Student: The target is an aminoglycoside phosphotransferase domain-containing protein from Actinomycetes: MIEEHLPGGNTTPVLRVGDTVRRAAGPWTTTIQSYLRHLRSAGMTGIPEPFGVDDRGREIVSYLEGDVPHDNPGWVWGADVLDDAVLFLRRLHDASVGFAPSSPGWRLPVHEPAEVVCHNDAAPYNMVFRGGRLVGLIDFDTASPGPRVWDLAYLAYWLAPYIHVEGWTGDDDARTARLNRIVEVYGWDPITPTDVLRTMVSRLEELAAFTDDRAAQTGRDDLAAHAVVYRRDMERIAVLAQG

The starting design is this 67-residue minibinder: MIEFDDEFFDEMEELYNNGDFDEFFRLFSIFVEVYEDYDDDELYEMYNQFWRAYQNYLNGEKYKFKR

Folding the sequences together gives this model.
């Protein structure tokens, strides 16, 4: 079997072995494997197929063929990408309804109300594309139950976008129009654009605190720098959410 | 800052044996997040024991750590 390191991955190295992907298993792995099986049994495609854990303690999932953007190329903010990502997230959430794991352990906290299982990291670096169209979502290690708007807010943070990134060239009107489009395409009454912005503030506040805690525990200066960015973005978005 | 040395291993064993599983699993999760070197035999052995301890816990069994 040929092993190769894949680019990306937020926290843990990813290795490709043939038609599979390997990463270190953790306390969450049994729950995530069950969740992925549930999604696939509900007919969901474009997600990894779980195959258990190998003899080196690595989680085994299927490899999804395609391109995963890692350097924020301008095309990630195309209109087709926006619609594709939002529709995929809606299908993912709908397919997750009724999942009731028997084992403990989600890597990230459960958020109330626990309407669906949230991906929690639905951003371009976890999206798989073929021919400019989204075909899949990867890296489910941080998935956990929560409200639909929790997950939609993080997607919007990246795809409207509200994240501070040099590759975005639109203006505030374009950003607002994209937020409105995200809410419209997701199509879940009663979620409003204001709900998404307010949730985005709460999401970034939690992420910044988590990231600071992890930086302190591991000594990783890059994580501390990420937390600063999250707080700056959060403060800017909070002003917008009051309007 | 957490260092993944013999003292860390001893602390993890103590947490597990005393039934402080919430803290054990929290620290195990952090270990997995920074465990990147599949060629480091000492880290691999720690990972293996923590993973087996977790699996035994899920099965209602108790893992006995080895030195």
């Amino acid at each position: 079997m040929i092993e190769e390191h894949l680019p990306g991955g937020n926290t843990t190295p990813v290795l490709r072995v043939g038609d599979t992907v390997r990463r270190a298993a953790g306390p969450w792995t049994t729950t995530i494997q069950s969740y992925l099986r549930h999604l696939r049994s509900a007919g969901m495609t474009g997600i990894p197929e779980p195959f258990g854990v190998d003899d080196r303690g690595r989680e085994i999932v299927s490899y999804l063929e395609g391109d995963v953007p890692h350097d924020n190329p301008g095309w990630v903010w195309g209109a087709d990408v926006l619609d594709d990502a939002v529709l995929f997230l809606r299908r993912l959430h709908d397919a997750s309804v009724g999942f009731a794991p028997s084992s403990p352990g989600w890597r990230l906290p459960v958020h109330e109300p626990a309407e669906v299982v949230c991906h929690n990291d639905a951003a371009p670096y976890n999206m798989v594309f073929r021919g400019g169209r989204l075909v899949g979502l990867i890296d489910f290690d941080t998935a956990s139950p929560g409200p639909r708007v929790w997950d939609l807010a993080y997607l919007a943070y990246w795809l409207a976008p509200y994240i501070h990134v040099e590759g975005w060239t639109g203006d505030d009107d374009a950003r607002t129009a994209r937020l409105n489009r995200i809410v419209e395409v997701y199509g879940w009454d009663p979620i409003t654009p204001t709900d998404v912005l307010r949730t985005m503030v709460s999401r970034l506040e939690e992420l910044a605190a988590f990231t600071d805690d992890r930086a302190a525990q591991t000594g990783r200066d890059d994580l501390a720098a990420h937390a600063v960015v999250y707080r700056r973005d959060m403060e800017r978005i909070a002003v917008l959410a009051q309007g | 800052m957490i260092e993944f040395d013999d003292e860390f291993f001893d602390e993890m064993e103590e947490l597990y044996n005393n039934g402080d599983f919430d803290e054990f699993f929290r620290l195990f999760s952090i270990f997995v997040e920074v465990y990147e070197d599949y060629d480091d035999d000492e880290l691999y052995e720690m990972y293996n024991q923590f993973w087996r301890a977790y699996q035994n816990y899920l099965n209602g069994e108790k893992y006995k750590f080895k030195r």

How does it sit?

Tutor: Its second and third helices cover the target's Ala24 to Trp28 stretch. Binder Glu33 forms salt bridges with target Arg107 and Arg214, while the binder's N-terminus lies along target Gln217 to Gly219. All structures and outcomes here are computed predictions, not measurements.

Student: Following p.Tyr44Ile, how does the binder compare with the start?

Tutor: It is predicted to bind comparably. Tyr44, in the third helix, rests against target Arg56, whereas isoleucine finds no steady partner. That contact seems dispensable, and we keep the start as the working design.

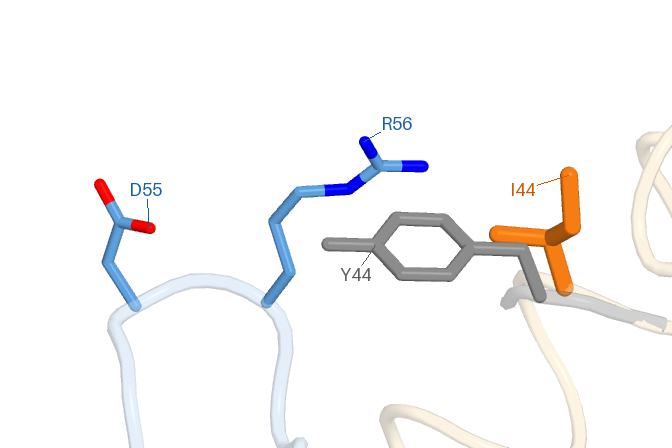
Close-up of p.Tyr44Ile with target Asp55 and Arg56 (old side chain gray, new orange, target blue). Dashes in these pictures mark polar contacts in a single prediction; the text counts only contacts that most of the models share.

Student: Does p.Ile2Ala make the binder less effective?

Tutor: No, equally effective in the prediction. Ile2 lies against target Gln217 and shares a backbone hydrogen bond with it. Alanine only grazes that region, so this attachment appears to add little.

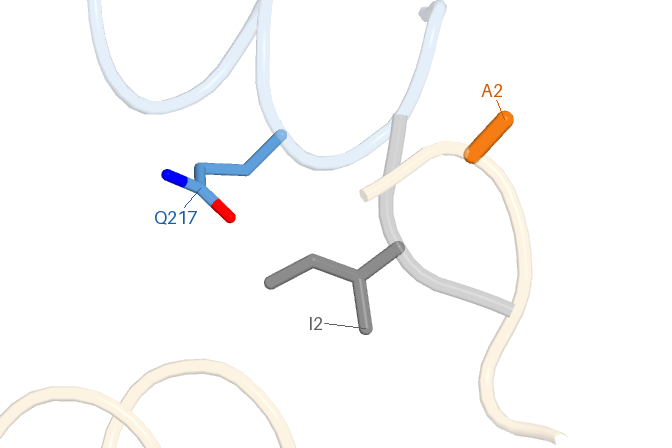
Close-up of p.Ile2Ala with target Gln217.

Student: Is the p.Phe25Glu mutant a weaker or stronger partner?

Tutor: Stronger, the modelling suggests. In the second helix, Phe25 hardly reaches target Pro27, while glutamate settles against it. Its flexible stem may fit better there, though no new salt bridge explains the gain. This becomes the working design.

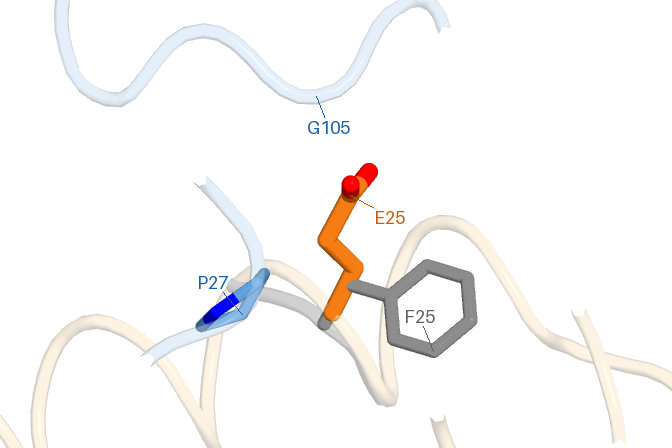
Close-up of p.Phe25Glu with target Pro27 and Gly105.

Student: Which way does affinity shift with p.Glu33Ser plus p.Glu36Asp?

Tutor: Downward, by prediction, and no reliable pose emerges. Serine lacks the charge Glu33 offers target Arg107 and Arg214, and aspartate shortens a side chain that meets target Pro13. Either could be responsible.

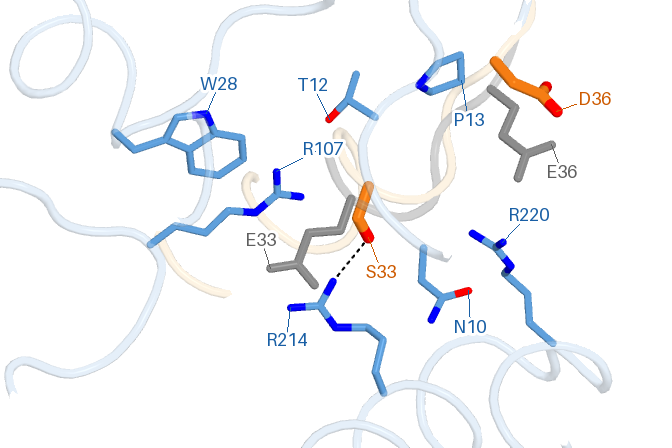
Close-up of p.Glu33Ser and p.Glu36Asp with target Pro13, Arg107, Arg214 and neighbors.

Student: How does p.Val34Pro compare with the working design?

Tutor: It is predicted to bind far worse, with its placement uncertain. Val34 touches target Thr218 from the second helix. Proline cannot donate a backbone hydrogen bond and probably distorts that helix.

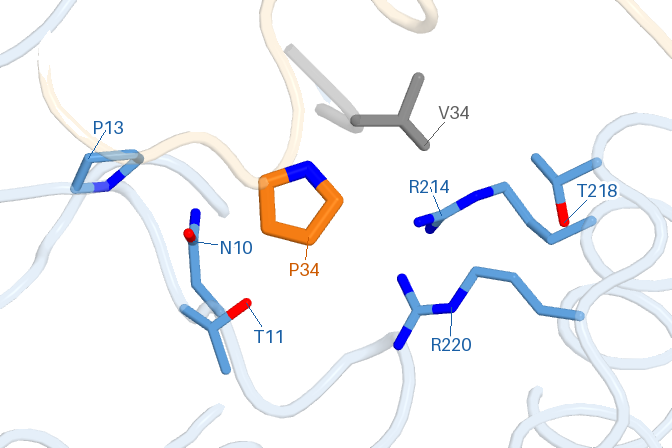
Close-up of p.Val34Pro with target Thr218 and neighbors.

Student: Do p.Glu25Tyr and p.Phe28Ile together make it less effective?

Tutor: Yes, far less in the prediction, with no trustworthy pose. Binder Glu25 and Phe28 both cover target Pro27, and Phe28 also meets Gly26. Restoring a ring at 25 or losing one at 28 might spoil that fit.

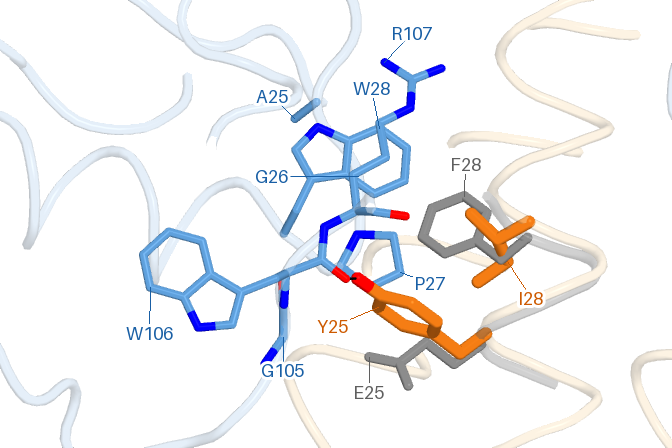
Close-up of p.Glu25Tyr and p.Phe28Ile with target Gly26, Pro27 and neighbors.

Student: Is the mutant with p.Glu25Leu and p.Glu33Asp weaker or stronger?

Tutor: Weaker, it appears from the modelling. Leucine still meets target Pro27, and aspartate keeps the salt bridges but no longer lies along target Arg107. Shorter reach or the lost charge at 25 may matter; the pair cannot separate them.

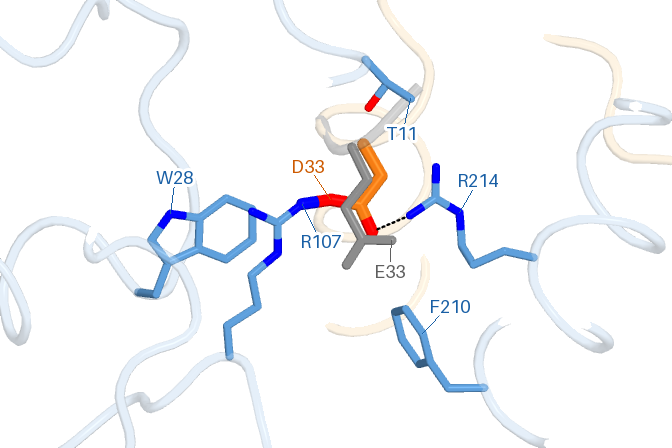
Close-up of p.Glu33Asp with target Arg107, Arg214 and neighbors.

Student: Where does p.Ile2Asn move affinity?

Tutor: In neither direction, as computed. The backbone hydrogen bond to target Gln217 goes, and asparagine merely brushes the area. As with alanine, position 2 looks tolerant.

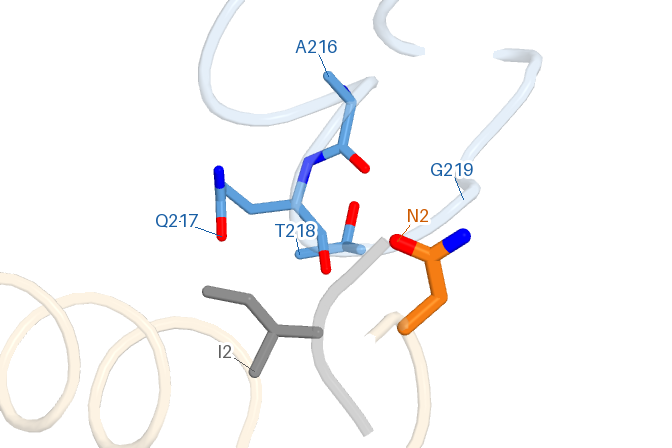
Close-up of p.Ile2Asn with target Ala216 to Gly219.

Student: Following p.Ser29Phe, how does binding compare?

Tutor: It is predicted to be far worse, and the binder has no dependable placement. Ser29, in the second helix, only skims target Pro27 and Trp28. A light contact need not mean spare room, and a ring probably crowds them.

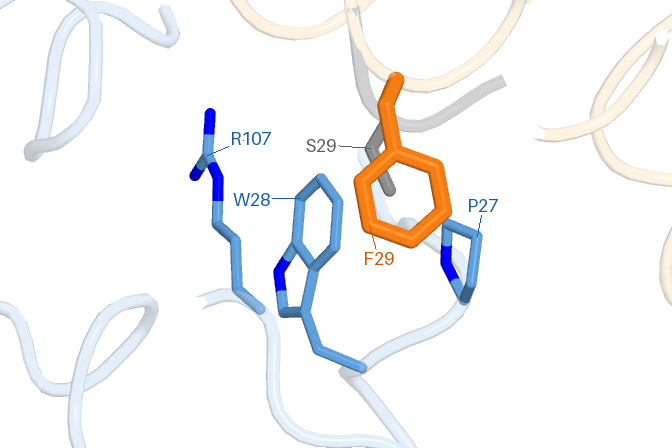
Close-up of p.Ser29Phe with target Pro27, Trp28 and Arg107.

Student: Does p.Tyr47His make the binder less effective?

Tutor: No, it is predicted to be far more effective. From the third helix, Tyr47 hydrogen-bonds to the backbone of target Ala25 and Gly57. Histidine keeps the Ala25 bond and nestles against Ala24, Ala25 and Gly57, while binder Val32 gains a backbone hydrogen bond to target Thr12. The smaller polar ring may allow closer seating. We carry it forward.

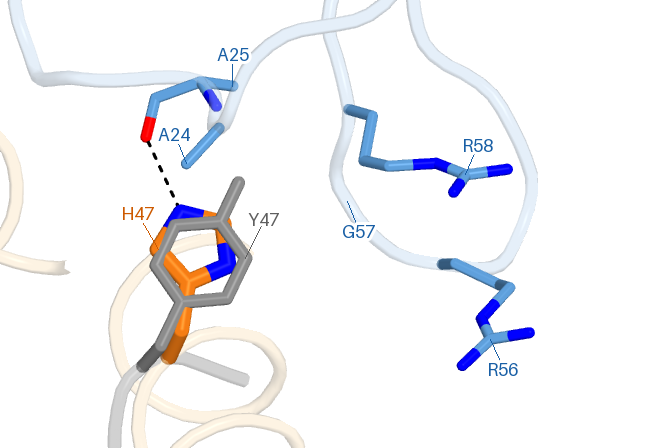
Close-up of p.Tyr47His with target Ala24, Ala25, Gly57 and neighbors.

Student: Do p.Tyr35Leu and p.Gln55Ile give a weaker or stronger partner?

Tutor: Stronger, according to the prediction. Both loosen their own contacts: Tyr35's with target Ala24, and Gln55's hydrogen bond to target Thr30. However, binder Asn48 now engages target Asp55 and Arg56, and binder Trp51 reaches target Gly57. The third helix may settle differently, though neither mutation can be credited alone. Both join the working design.

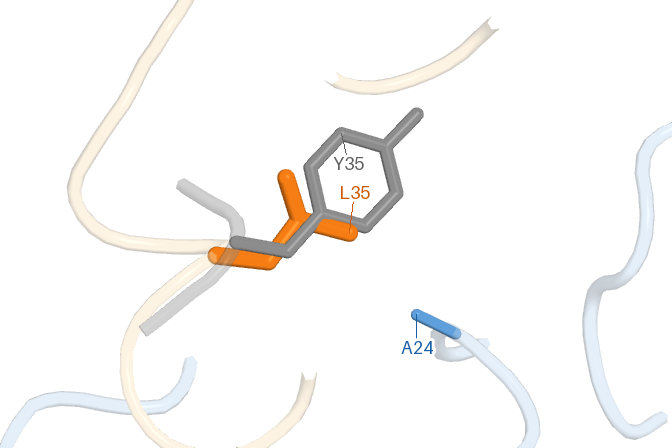
Close-up of p.Tyr35Leu with target Ala24.

Student: Which way do p.Asp37His and p.Asn48Gln shift affinity?

Tutor: Neither way, in the modelling. Histidine trades Asp37's salt bridge with target Arg220 for hydrogen bonds to Arg220 and the target's Asn10 backbone. Glutamine stays against target Arg56 but loses Asn48's bonds to the backbone of target Asp55 and Gly57. Gains and losses may cancel.

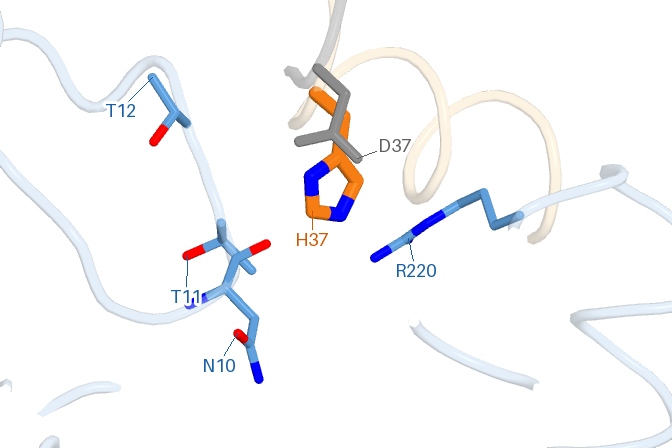
Close-up of p.Asp37His with target Asn10, Thr11, Thr12 and Arg220.

Student: How does p.Phe21Tyr with p.Asp37His compare with the working design?

Tutor: It is expected to bind comparably. Neither ring at binder position 21 has a lasting target contact, and His37 again replaces the salt bridge with a hydrogen bond to target Arg220.

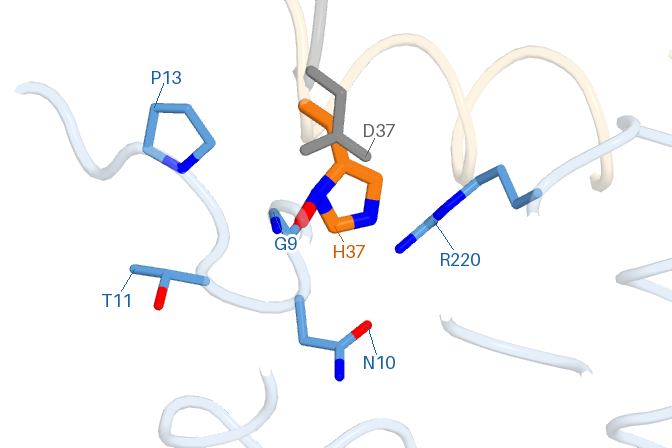
Close-up of p.Asp37His with target Asn10, Arg220 and neighbors.

Student: Do p.Met1Leu and p.Ile30Ala make it less effective?

Tutor: Yes, less effective by prediction. Leucine keeps Met1's contact with target Thr218 but misses Gly219. Alanine gives up Ile30's hold on target Arg214 and Gln217, and binder Val32 loses target Ala24 and Ala25. Lost bulk at 30 is a plausible cause, but it is not isolated.

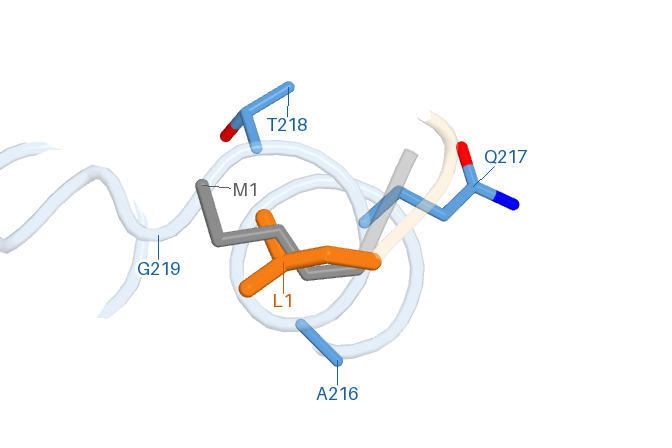
Close-up of p.Met1Leu with target Ala216 to Gly219.

Student: Is p.Asp37His alone a weaker or stronger partner?

Tutor: Apparently neither, as modelled. Histidine lies against target Arg220 and hydrogen-bonds to it, which seems to serve as well as aspartate's charge. The working design keeps Asp37.

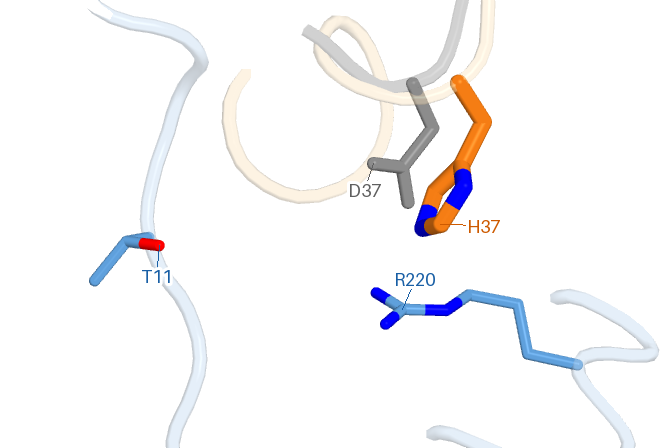
Close-up of p.Asp37His with target Thr11 and Arg220.

Student: Where do p.Ile30Gly and p.Val32Phe take affinity?

Tutor: Steeply downward in the prediction, leaving no credible pose. Glycine removes the side chain meeting target Arg214 and Gln217 and may destabilize the helix. Phenylalanine may overfill Val32's place against target Ala24, Ala25, Gly26 and Trp28. Either could suffice.

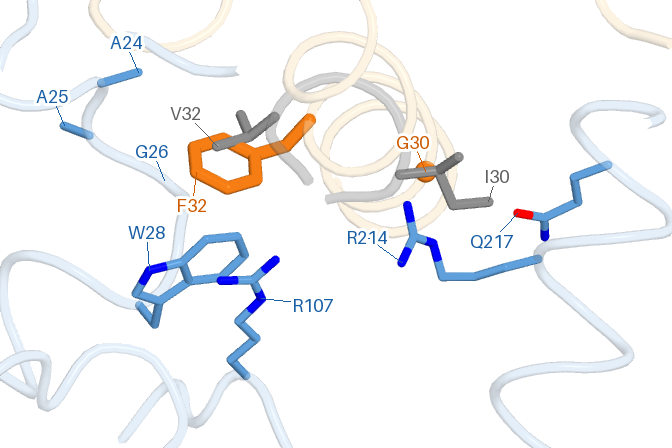
Close-up of p.Ile30Gly and p.Val32Phe with target Ala24 to Gly26, Trp28, Arg214, Gln217 and nearby Arg107.

Student: Which design is best overall?

Tutor: The one carrying p.Phe25Glu, p.Tyr35Leu, p.Tyr47His and p.Gln55Ile. It is predicted to bind far better than the start, with a confidently modelled interface: MIEFDDEFFDEMEELYNNGDFDEFERLFSIFVEVLEDYDDDELYEMHNQFWRAYINYLNGEKYKFKR

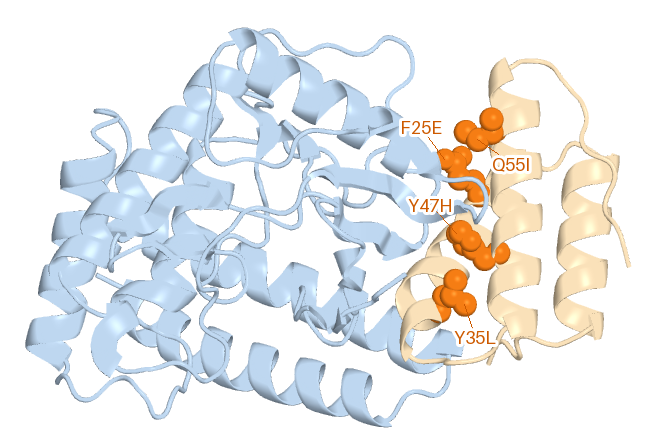
The final complex, with target pale blue, binder pale orange and side chains that differ from the start as orange spheres.

Student: What does this target want from a binder?

Tutor: The predictions favor a close fit around target Ala24 to Trp28. On the binder, that means glutamate at 25, a small residue at 29 and histidine at 47, alongside the retained Phe28, Val32, Trp51 and Tyr54. They also favor keeping Glu33 against the target's arginines and Ile30 against target Arg214 and Gln217, although the evidence for 28, 30, 32 and 33 comes only from paired mutations. Leu35 and Ile55 are favored as a pair.

Binder positions 2, 37 and 44 tolerate the substitutions tried. Avoid a bulky ring at 29 and proline at 34, and be wary of enlarging 32 or shortening 30 and 33.